# Nanobody design against a Bet v I/Major latex protein domain-containing protein

The target is a Bet v I/Major latex protein domain-containing protein from Kalanchoe fedtschenkoi.

Target sequence: MVRGVLSSDHLVEAPASAVWSAYSGLELPRLITELLSDVLGVAEVVQGDGGVGTVIRVTSVPGSAGPGDFIDVYTKVDDEARVKEKETVEGGFRALGFSLYRMRFEVMEKGESAAVIRSTVEYEVEDEEKAKLVSMKPLELIAEAVGKFVVEKRNM

Starting nanobody, numbered sequentially: QVQLQESGGGLVQAGGSLRLSCAASGRTSDIYAMGWFRQAPGKEREFVAAIFRSVNFTNYADSVKGRFTISRDNAKNTVYLQMNSLKPEDTAVYYCAASLGKDFWWLFEYWGQGTQVTVSS

A model of the two together, with the target as the first chain:
């Protein structure tokens, strides 16, 4: 059993509350689809209001060699702490043999006009070669694209 | 730039076998993964199998697991697809493809011209 935790921080020149608005509720799946569907696929809300138990289906990019479509479920949503967690429960890395694939998003204040997005992946898998497929880049792209979106929206 | 050339397609009876080859040329040191896709007339291109250069990992579509085996010869920059127990529904143009980025290993940027595989009943 290989366990791992990977993390990445991304600075956004916008208040934490503005950044969290993009990560909270049902906004994040919509933004991922709008901004990144050609790389990360299409995220569709199957059920839930953005709280714990919300179910998201992600349809893979056409012609990708990846693990296919997957289902994520929100397992923690804390608006006061600005933390959201979700786990892949079907397909995706689970179909590749991962027994855990959990993502956490945290938005932290850095003064009144900036914030840090911390993205974390936790995983467990028997095969150490498969562990090498885990990358922070998808979550880093989300943080970068959403951060840019938030900054540009505020400057309008 | 990477160029991919498939070979080994043809006509075979159901239950038979074929072995496809894909030779890579150009900036092959940047290749992270190579794979096979197929497209039947009137259908969308679908994933078949992938193999990685630096990681001992292979991935297969459910429809071919147990029947198809992907392998590589790094010295020749060539990937092979051994197709056993072929069925008429395996009939398609088979494309070789390459991915250059480990961060997006599931996205393939370079494609061959394809080789026809026809499985008669």
């Amino acid at each position: 059993m290989v366990r791992g935790v990977l993390s990445s921080d991304h600075l956004v020149e916008a208040p934490a509350s503005a950044v969290w608005s993009a990560y909270s509720g049902l906004e994040l799946p919509r933004l991922i689809t709008e901004l990144l569907s050609d790389v990360l696929g299409v995220a569709e809300v199957v059920q839930g209001d953005g709280g714990v138990g919300t179910v998201i289906r992600v349809t893979s990019v056409p012609g990708s060699a990846g693990p296919g479509d997957f289902i994520d479920v929100y397992t923690k949503v804390d608006d006061e702490a600005r933390v959201k967690e979700k786990e892949t429960v079907e397909g995706g890395f689970r179909a590749l043999g991962f027994s855990l694939y959990r993502m956490r998003f945290e938005v932290m204040e850095k003064g009144e006009s900036a914030a840090v997005i911390r993205s974390t992946v936790e995983y467990e898998v028997e095969d150490e070669e498969k562990a090498k497929l885990v990358s922070m880049k998808p979550l880093e792209l989300i943080a970068e694209a959403v951060g840019k979106f938030v900054v540009e929206k505020r400057n309008m | 730039q990477v160029q991919l050339q498939e070979s080994g397609g043809g006509l075979v009876q159901a239950g038979g076998s074929l072995r496809l080859s894909c030779a890579a040329s150009g900036r092959t040191s940047d290749i992270y993964a190579m794979g096979w896709f197929r497209q039947a007339p009137g259908k969308e291109r679908e994933f078949v199998a992938a193999i990685f250069r630096s990681v001992n990992f292979t991935n297969y579509a459910d429809s071919v697991k147990g029947r198809f085996t992907i392998s590589r010869d790094n010295a020749k920059n060539t990937v092979y697809l051994q197709m056993n127990s072929l069925k008429p529904e395996d009939t398609a143009v088979y494309y070789c493809a390459a991915s250059l980025g480990k961060d997006f290993w599931w996205l393939f940027e370079y494609w061959g011209q394809g080789t026809q595989v026809t499985v008669s009943s």

All structures and binding effects here were computed, and none has been checked by experiment.

## 1. Tyr32→Ile/Asp103→Asn/Phe104→Met/Trp105→Leu

Tyr32→Ile in CDR1 and Asp103→Asn/Phe104→Met/Trp105→Leu in CDR3 together ranked lower than the starting nanobody, which was kept. The variant gave up three aromatic rings and a negative charge. Neither sequence could be placed reliably on the target, so there were no contacts to explain the difference.

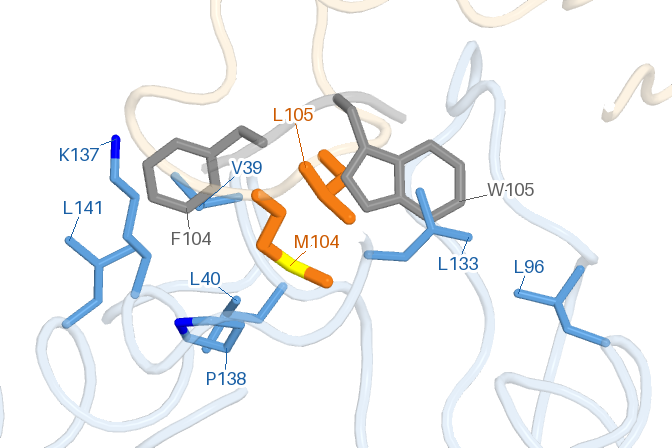
Phe104→Met/Trp105→Leu with target residues including Val39, Leu96, Leu133 and Lys137, showing old side chains in gray, new ones in orange and the target in blue. Dashes in these pictures mark polar contacts in a single prediction; the description keeps to bonds found in a majority of the models.

## 2. Asn56→Arg/Phe104→Leu

Asn56→Arg/Phe104→Leu was predicted to bind more tightly and became the best design so far. The nanobody now had a credible binding position. In CDR2, Arg56 hydrogen-bonded through its backbone to target Glu129, while Leu104 in CDR3 nestled against target Val39, Lys137 and Leu141.

Two aliphatic residues and the hydrocarbon stem of a lysine make a plausible seat for leucine, though this variant alone could not separate the two mutations.

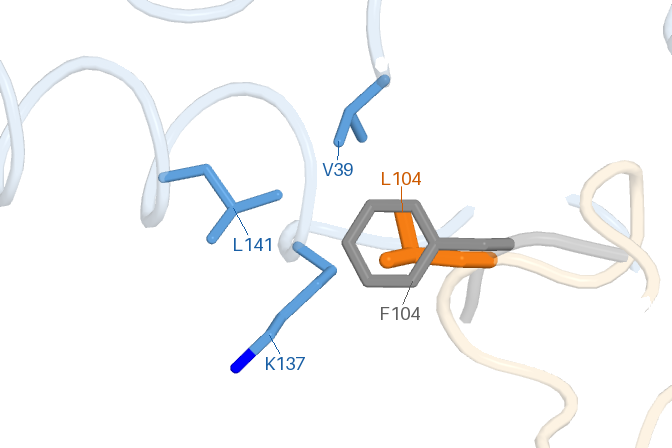
Phe104→Leu with target Val39, Lys137 and Leu141.

## 3. Asp103→Leu/Leu104→Asn/Leu107→Gln

The CDR3 combination Asp103→Leu/Leu104→Asn/Leu107→Gln ranked far lower and was dropped. Previously, Asp103 had hydrogen-bonded to target Ser135 and leaned on Lys137, Leu104 had occupied its nonpolar patch, and Leu107 had rested on target Val39 and Val61.

Afterward, the models no longer settled on a binding position. Putting amides against greasy surfaces while removing a polar side chain beside a serine probably mismatched the loop to the target.

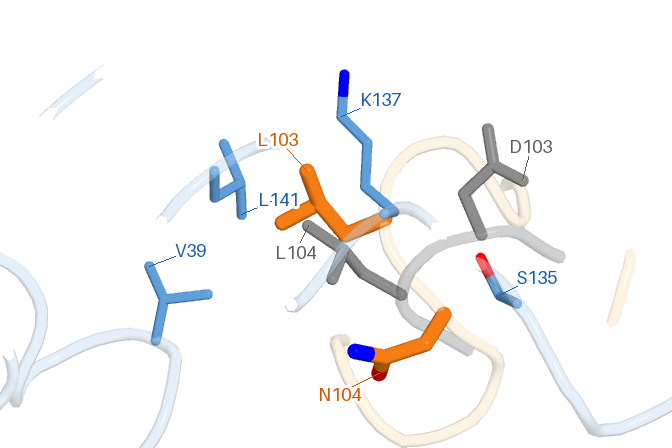
Asp103→Leu/Leu104→Asn, laid onto the earlier design's pose, with target Val39, Ser135, Lys137 and Leu141.

## 4. Val55→Ile

Val55→Ile in CDR2 was expected to help, and it was carried forward. Valine had touched target Glu129 and Lys132, whereas isoleucine touched Lys132 and Leu133 on the same helix. The extra carbon likely let the side chain reach a better hydrophobic partner while keeping its branched shape.

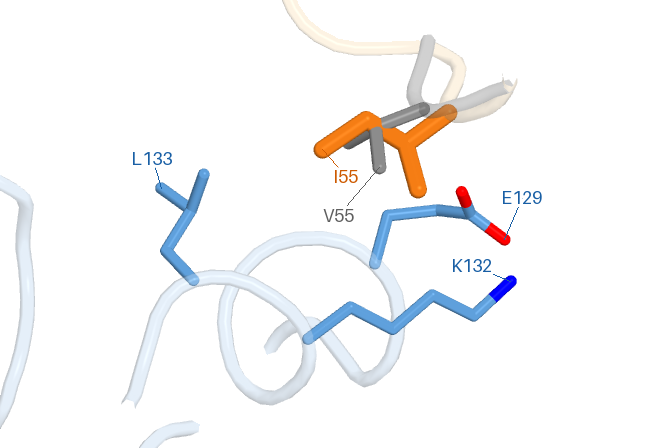
Val55→Ile with target Glu129, Lys132 and Leu133.

## 5. Phe57→Asp

Phe57→Asp was predicted to weaken binding, so the phenylalanine stayed. Its ring had lain against target Lys130 and Leu133. Aspartate remained beside Lys130 and formed a salt bridge with it, and nanobody Asn59 gained a hydrogen bond to that lysine, but the Leu133 contact disappeared.

The new polar interactions apparently did not pay for the lost packing. Charged groups already interact well with water, so pairing them often gains little.

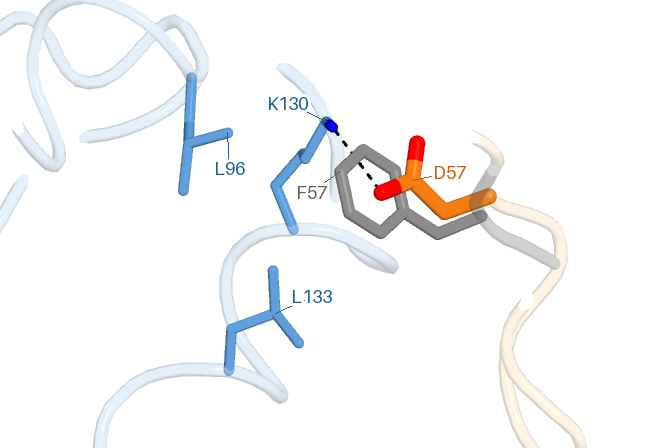
Phe57→Asp with target Leu96, Lys130 and Leu133.

## 6. Asp30→Ser/Ser54→Glu/Gly101→Asp

With one mutation in each CDR, Asp30→Ser/Ser54→Glu/Gly101→Asp ranked higher and became the best design so far. Positions 30 and 101 had no lasting contact with the target before or after, and Glu54 only grazed target Glu129 and Lys132, which serine had not engaged.

Elsewhere, nanobody Asp103 gained packing against target Ser135, while nanobody Trp106 lost contact with target Gly66. These small shifts did not clearly account for the gain.

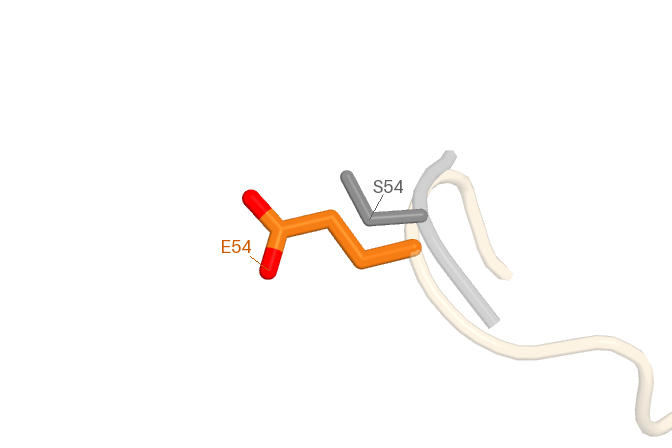
Ser54→Glu, with no target residue close enough to be drawn.

## 7. Arg53→Phe/Ser99→Thr/Leu100→Met/Asp103→Glu

Tighter binding was predicted for Arg53→Phe/Ser99→Thr/Leu100→Met/Asp103→Glu, and all four mutations were kept. Positions 53, 99 and 100 made no consistent target contact in either form. Asp103 had hydrogen-bonded to target Ser135 and packed against both it and Lys137. Glu103 bonded to Ser135 through its backbone and still lay along Lys137.

Nanobody Trp105 also picked up a contact with target Phe93. A subtle repositioning of CDR3 may have helped, but no single mutation could be credited.

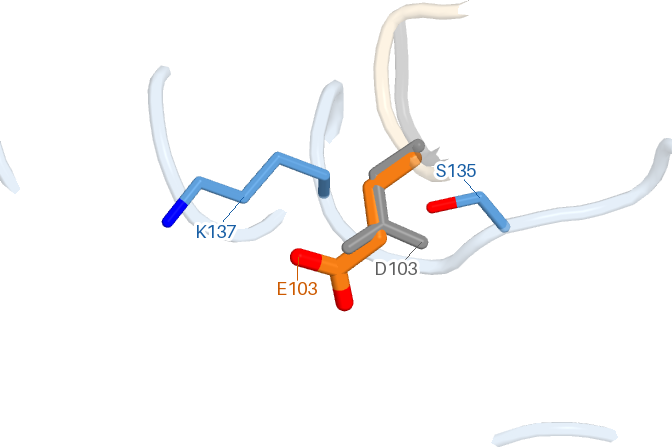
Asp103→Glu with target Ser135 and Lys137.

## 8. Arg56→Ser/Glu103→Leu/Leu104→Phe

Arg56→Ser/Glu103→Leu/Leu104→Phe was expected to hurt badly and was discarded. Ser56 preserved the contacts with target Glu129, and Phe104 touched the same three residues as leucine had. Leu103, however, lost the bond to target Ser135 and only brushed Lys137.

The nanobody's tryptophans suffered too, with Trp105 leaving target Leu96 and Trp106 leaving target Ser64. Losing the acid at 103, adding bulk at 104, or both may have unseated the loop.

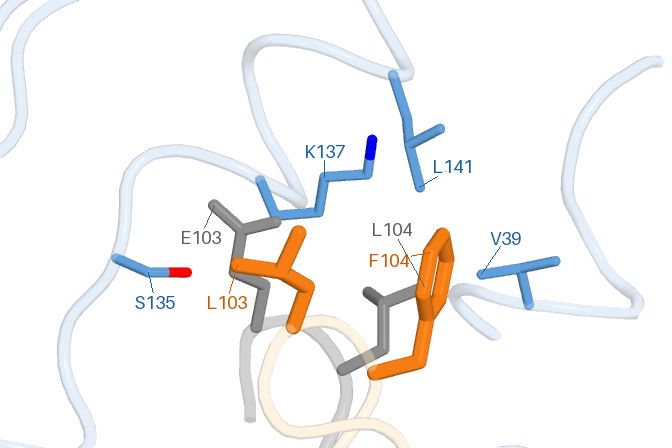
Glu103→Leu/Leu104→Phe with target Val39, Ser135, Lys137 and Leu141.

## 9. Arg56→Asn

Reverting Arg56→Asn left the ranking essentially unchanged, and arginine was retained. Asparagine made the same backbone hydrogen bond and packing contact with target Glu129, which need no particular side chain. In hindsight, this pointed to Leu104 as the likelier source of the gain in variant 2, although other mutations had accumulated since.

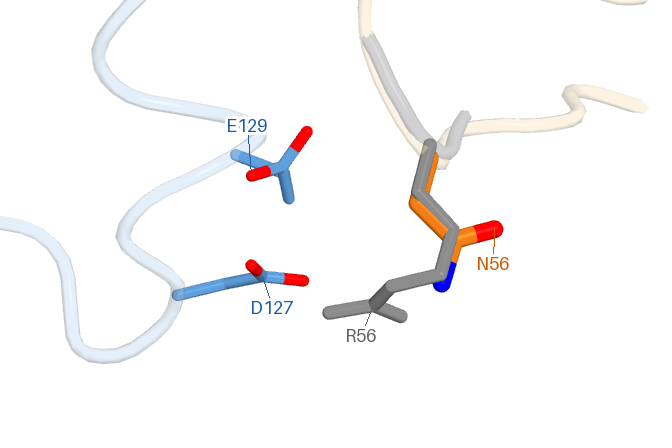
Arg56→Asn with target Asp127 and Glu129.

## 10. Tyr32→Leu/Asn59→Thr/Leu107→Phe

Tyr32→Leu/Asn59→Thr/Leu107→Phe ranked far below the best design so far and was set aside. Position 32 lost its faint contact with target Lys132. Thr59 gave up asparagine's hydrogen bond to the backbone of target Ala65 and merely skimmed Leu96. Phe107 made glancing contacts with target Asp38 and Val61 in place of leucine's packing on Val39 and Val61.

Nanobody Trp106 gained packing on target Ala65 but lost its hydrogen bond to the Val39 backbone. Nanobody Ile55 and Trp105 also parted from target Leu133 and Phe93, respectively, suggesting a broadly disturbed fit.

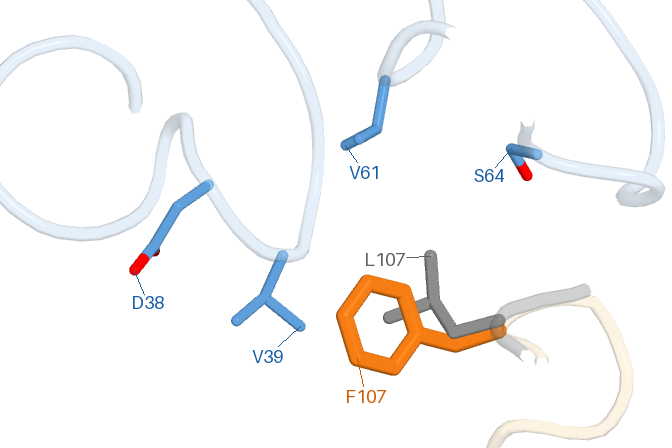
Leu107→Phe with target Asp38, Val39, Val61 and Ser64.

## 11. Lys102→Pro

Lys102→Pro made no real difference to predicted binding and was not adopted. Neither residue held a contact with the target. This CDR3 position seemed to tolerate both the loss of charge and proline's restricted backbone.

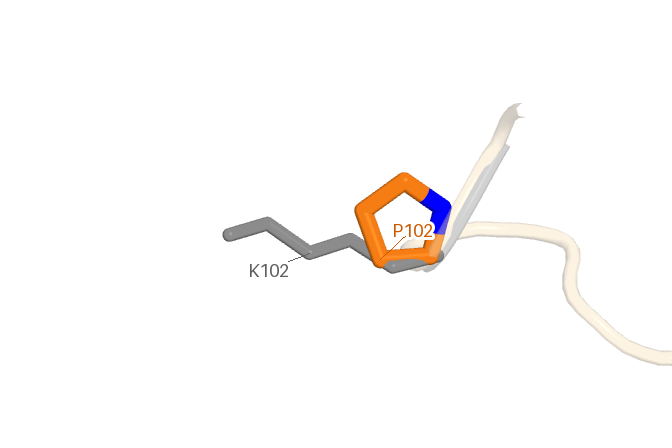
Lys102→Pro, with no target residue near enough to appear.

## 12. Phe53→Val/Glu103→Asp

Phe53→Val/Glu103→Asp ranked about level with the best design so far, which stayed in place. Position 53 remained uninvolved with the target. Asp103 hydrogen-bonded to target Ser135 and packed against Ser135 and Lys137, the same partners glutamate had used. Either acid appeared suitable beside this serine and lysine.

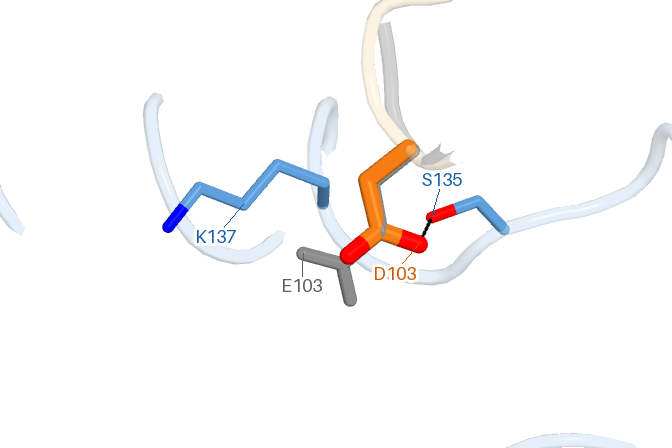
Glu103→Asp with target Ser135 and Lys137.

## 13. Arg56→Lys/Glu103→Asp/Leu104→Ser/Leu107→Arg

Arg56→Lys/Glu103→Asp/Leu104→Ser/Leu107→Arg was predicted to bind more weakly and was not kept. Lys56 behaved like arginine, and Asp103 retained the backbone bond to target Ser135 but not the packing on Lys137. Ser104 lost target Val39 and Leu141 and scarcely reached Lys137, while Arg107 kept Val39 but lost Val61.

Nanobody Trp105 lost target Leu96, and Trp106 lost both target Ser64 and its bond to Val39, although framework Glu44 gained a contact with target Pro62. Since positions 56 and 103 had tolerated other changes, the two polar replacements for leucine were the likeliest cause.

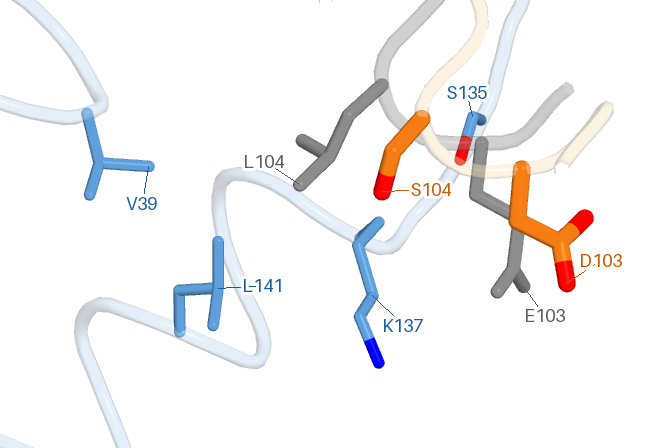
Glu103→Asp/Leu104→Ser with target Val39, Ser135, Lys137 and Leu141.

## 14. Tyr32→Glu/Ile55→Tyr/Arg56→Asn/Phe108→Leu

A large drop in predicted binding followed Tyr32→Glu/Ile55→Tyr/Arg56→Asn/Phe108→Leu, so none was carried forward. Glu32 lacked tyrosine's slight contact with target Lys132, and Tyr55 kept Lys132 but lost Leu133. Leu108 still covered target Ala65, as phenylalanine had.

Asn56 lost its hold on target Glu129, and nanobody Glu103 lost its bond to target Ser135. Because Asn56 had been harmless alone, another mutation, perhaps the bulky Tyr55 next door, probably displaced CDR2.

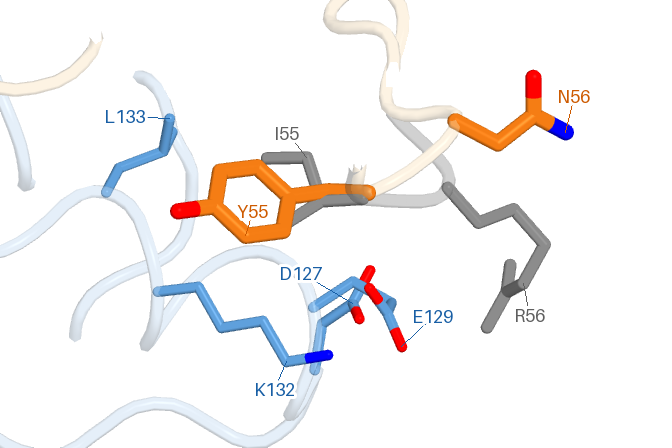
Ile55→Tyr/Arg56→Asn with target Asp127, Glu129, Lys132 and Leu133.

## 15. Arg56→Asp

Despite reversing a charge, Arg56→Asp ranked about the same, and arginine again stayed. The backbone bond and packing with target Glu129 survived, and nanobody Phe57 added a contact with target Leu96. An acid doing as well as a base beside glutamate suggested that charge mattered little here.

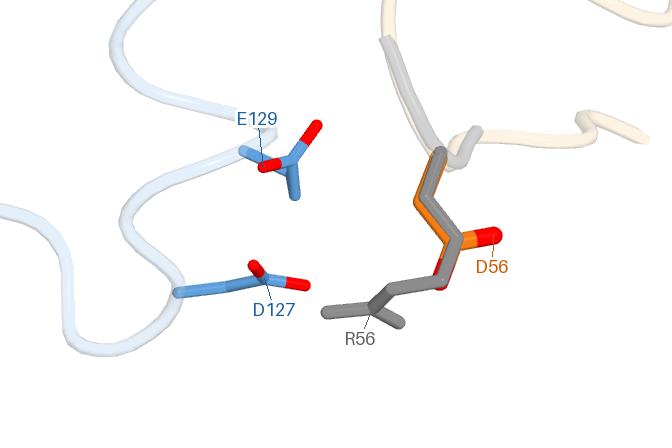
Arg56→Asp with target Asp127 and Glu129.

## 16. Tyr32→Arg/Leu104→Ile

Tyr32→Arg/Leu104→Ile was predicted to bind much more weakly and was rejected. Arg32 lost the light touch on target Lys132. Ile104 kept target Lys137 but no longer reached Val39 or Leu141, and nanobody Trp105 lost target Phe93.

Isoleucine branches closer to the backbone than leucine, which may have spoiled the fit despite their equal size. Tyr32 could also have mattered, since every variant that replaced it ranked lower, though it was never mutated alone.

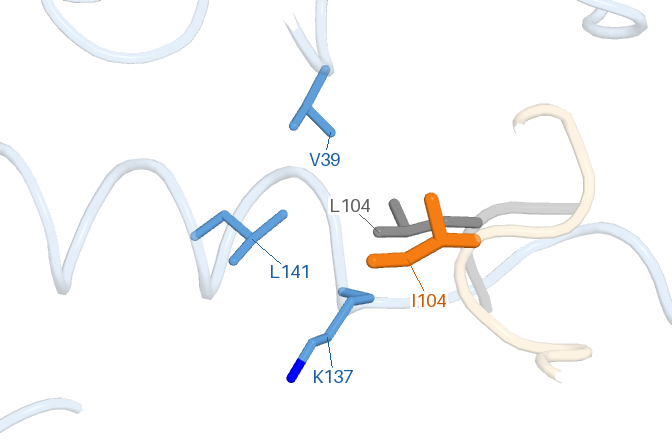
Leu104→Ile with target Val39, Lys137 and Leu141.

## What the predictions favor for this target

The best design overall was variant 7, which included the mutations from variants 2, 4 and 6. It ranked far higher than the start, and its interface was modeled with moderate confidence.

Final sequence: QVQLQESGGGLVQAGGSLRLSCAASGRTSSIYAMGWFRQAPGKEREFVAAIFFEIRFTNYADSVKGRFTISRDNAKNTVYLQMNSLKPEDTAVYYCAATMDKELWWLFEYWGQGTQVTVSS

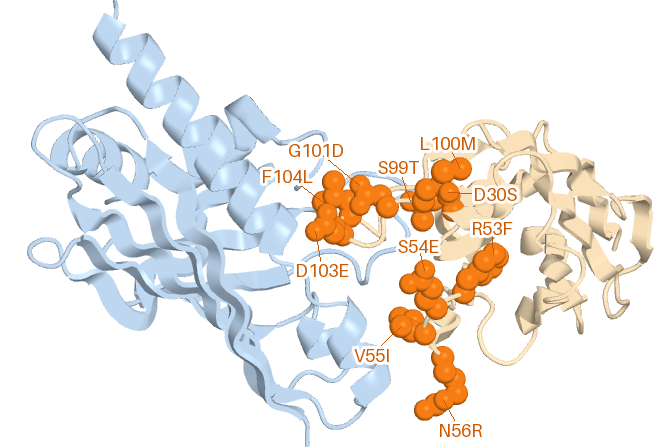
The final complex, with the target in pale blue, the nanobody in pale orange and side chains that differ from the start as orange spheres.

The predictions favored a hydrophobic CDR3 core, with leucine at 104 against target Val39, Lys137 and Leu141, and leucine at 107 against Val39 and Val61. Between them, Trp105 contacted target Gly66, Phe93, Leu96 and Leu133, while Trp106 packed on Ser64 and Pro138. Hydrogen bonds tied Trp105 to the target backbone at Leu133, and Trp106 to it at Val39 and Ala65. Nanobody Phe37, Phe47, Asn59 and Phe108 also gathered around target Ala65.

In CDR2, the clearest single-mutation evidence favored isoleucine at 55 and phenylalanine at 57, both covering target Leu133. Position 103 suited either acid, position 56 accepted arginine, asparagine or aspartate, and position 102 tolerated proline.

The predictions argued against trading Phe57 for a salt bridge. With less certainty, because these mutations came in groups, they also disfavored polar or differently shaped residues at 104 and 107, leucine at 103, tyrosine at 55, and replacing Tyr32.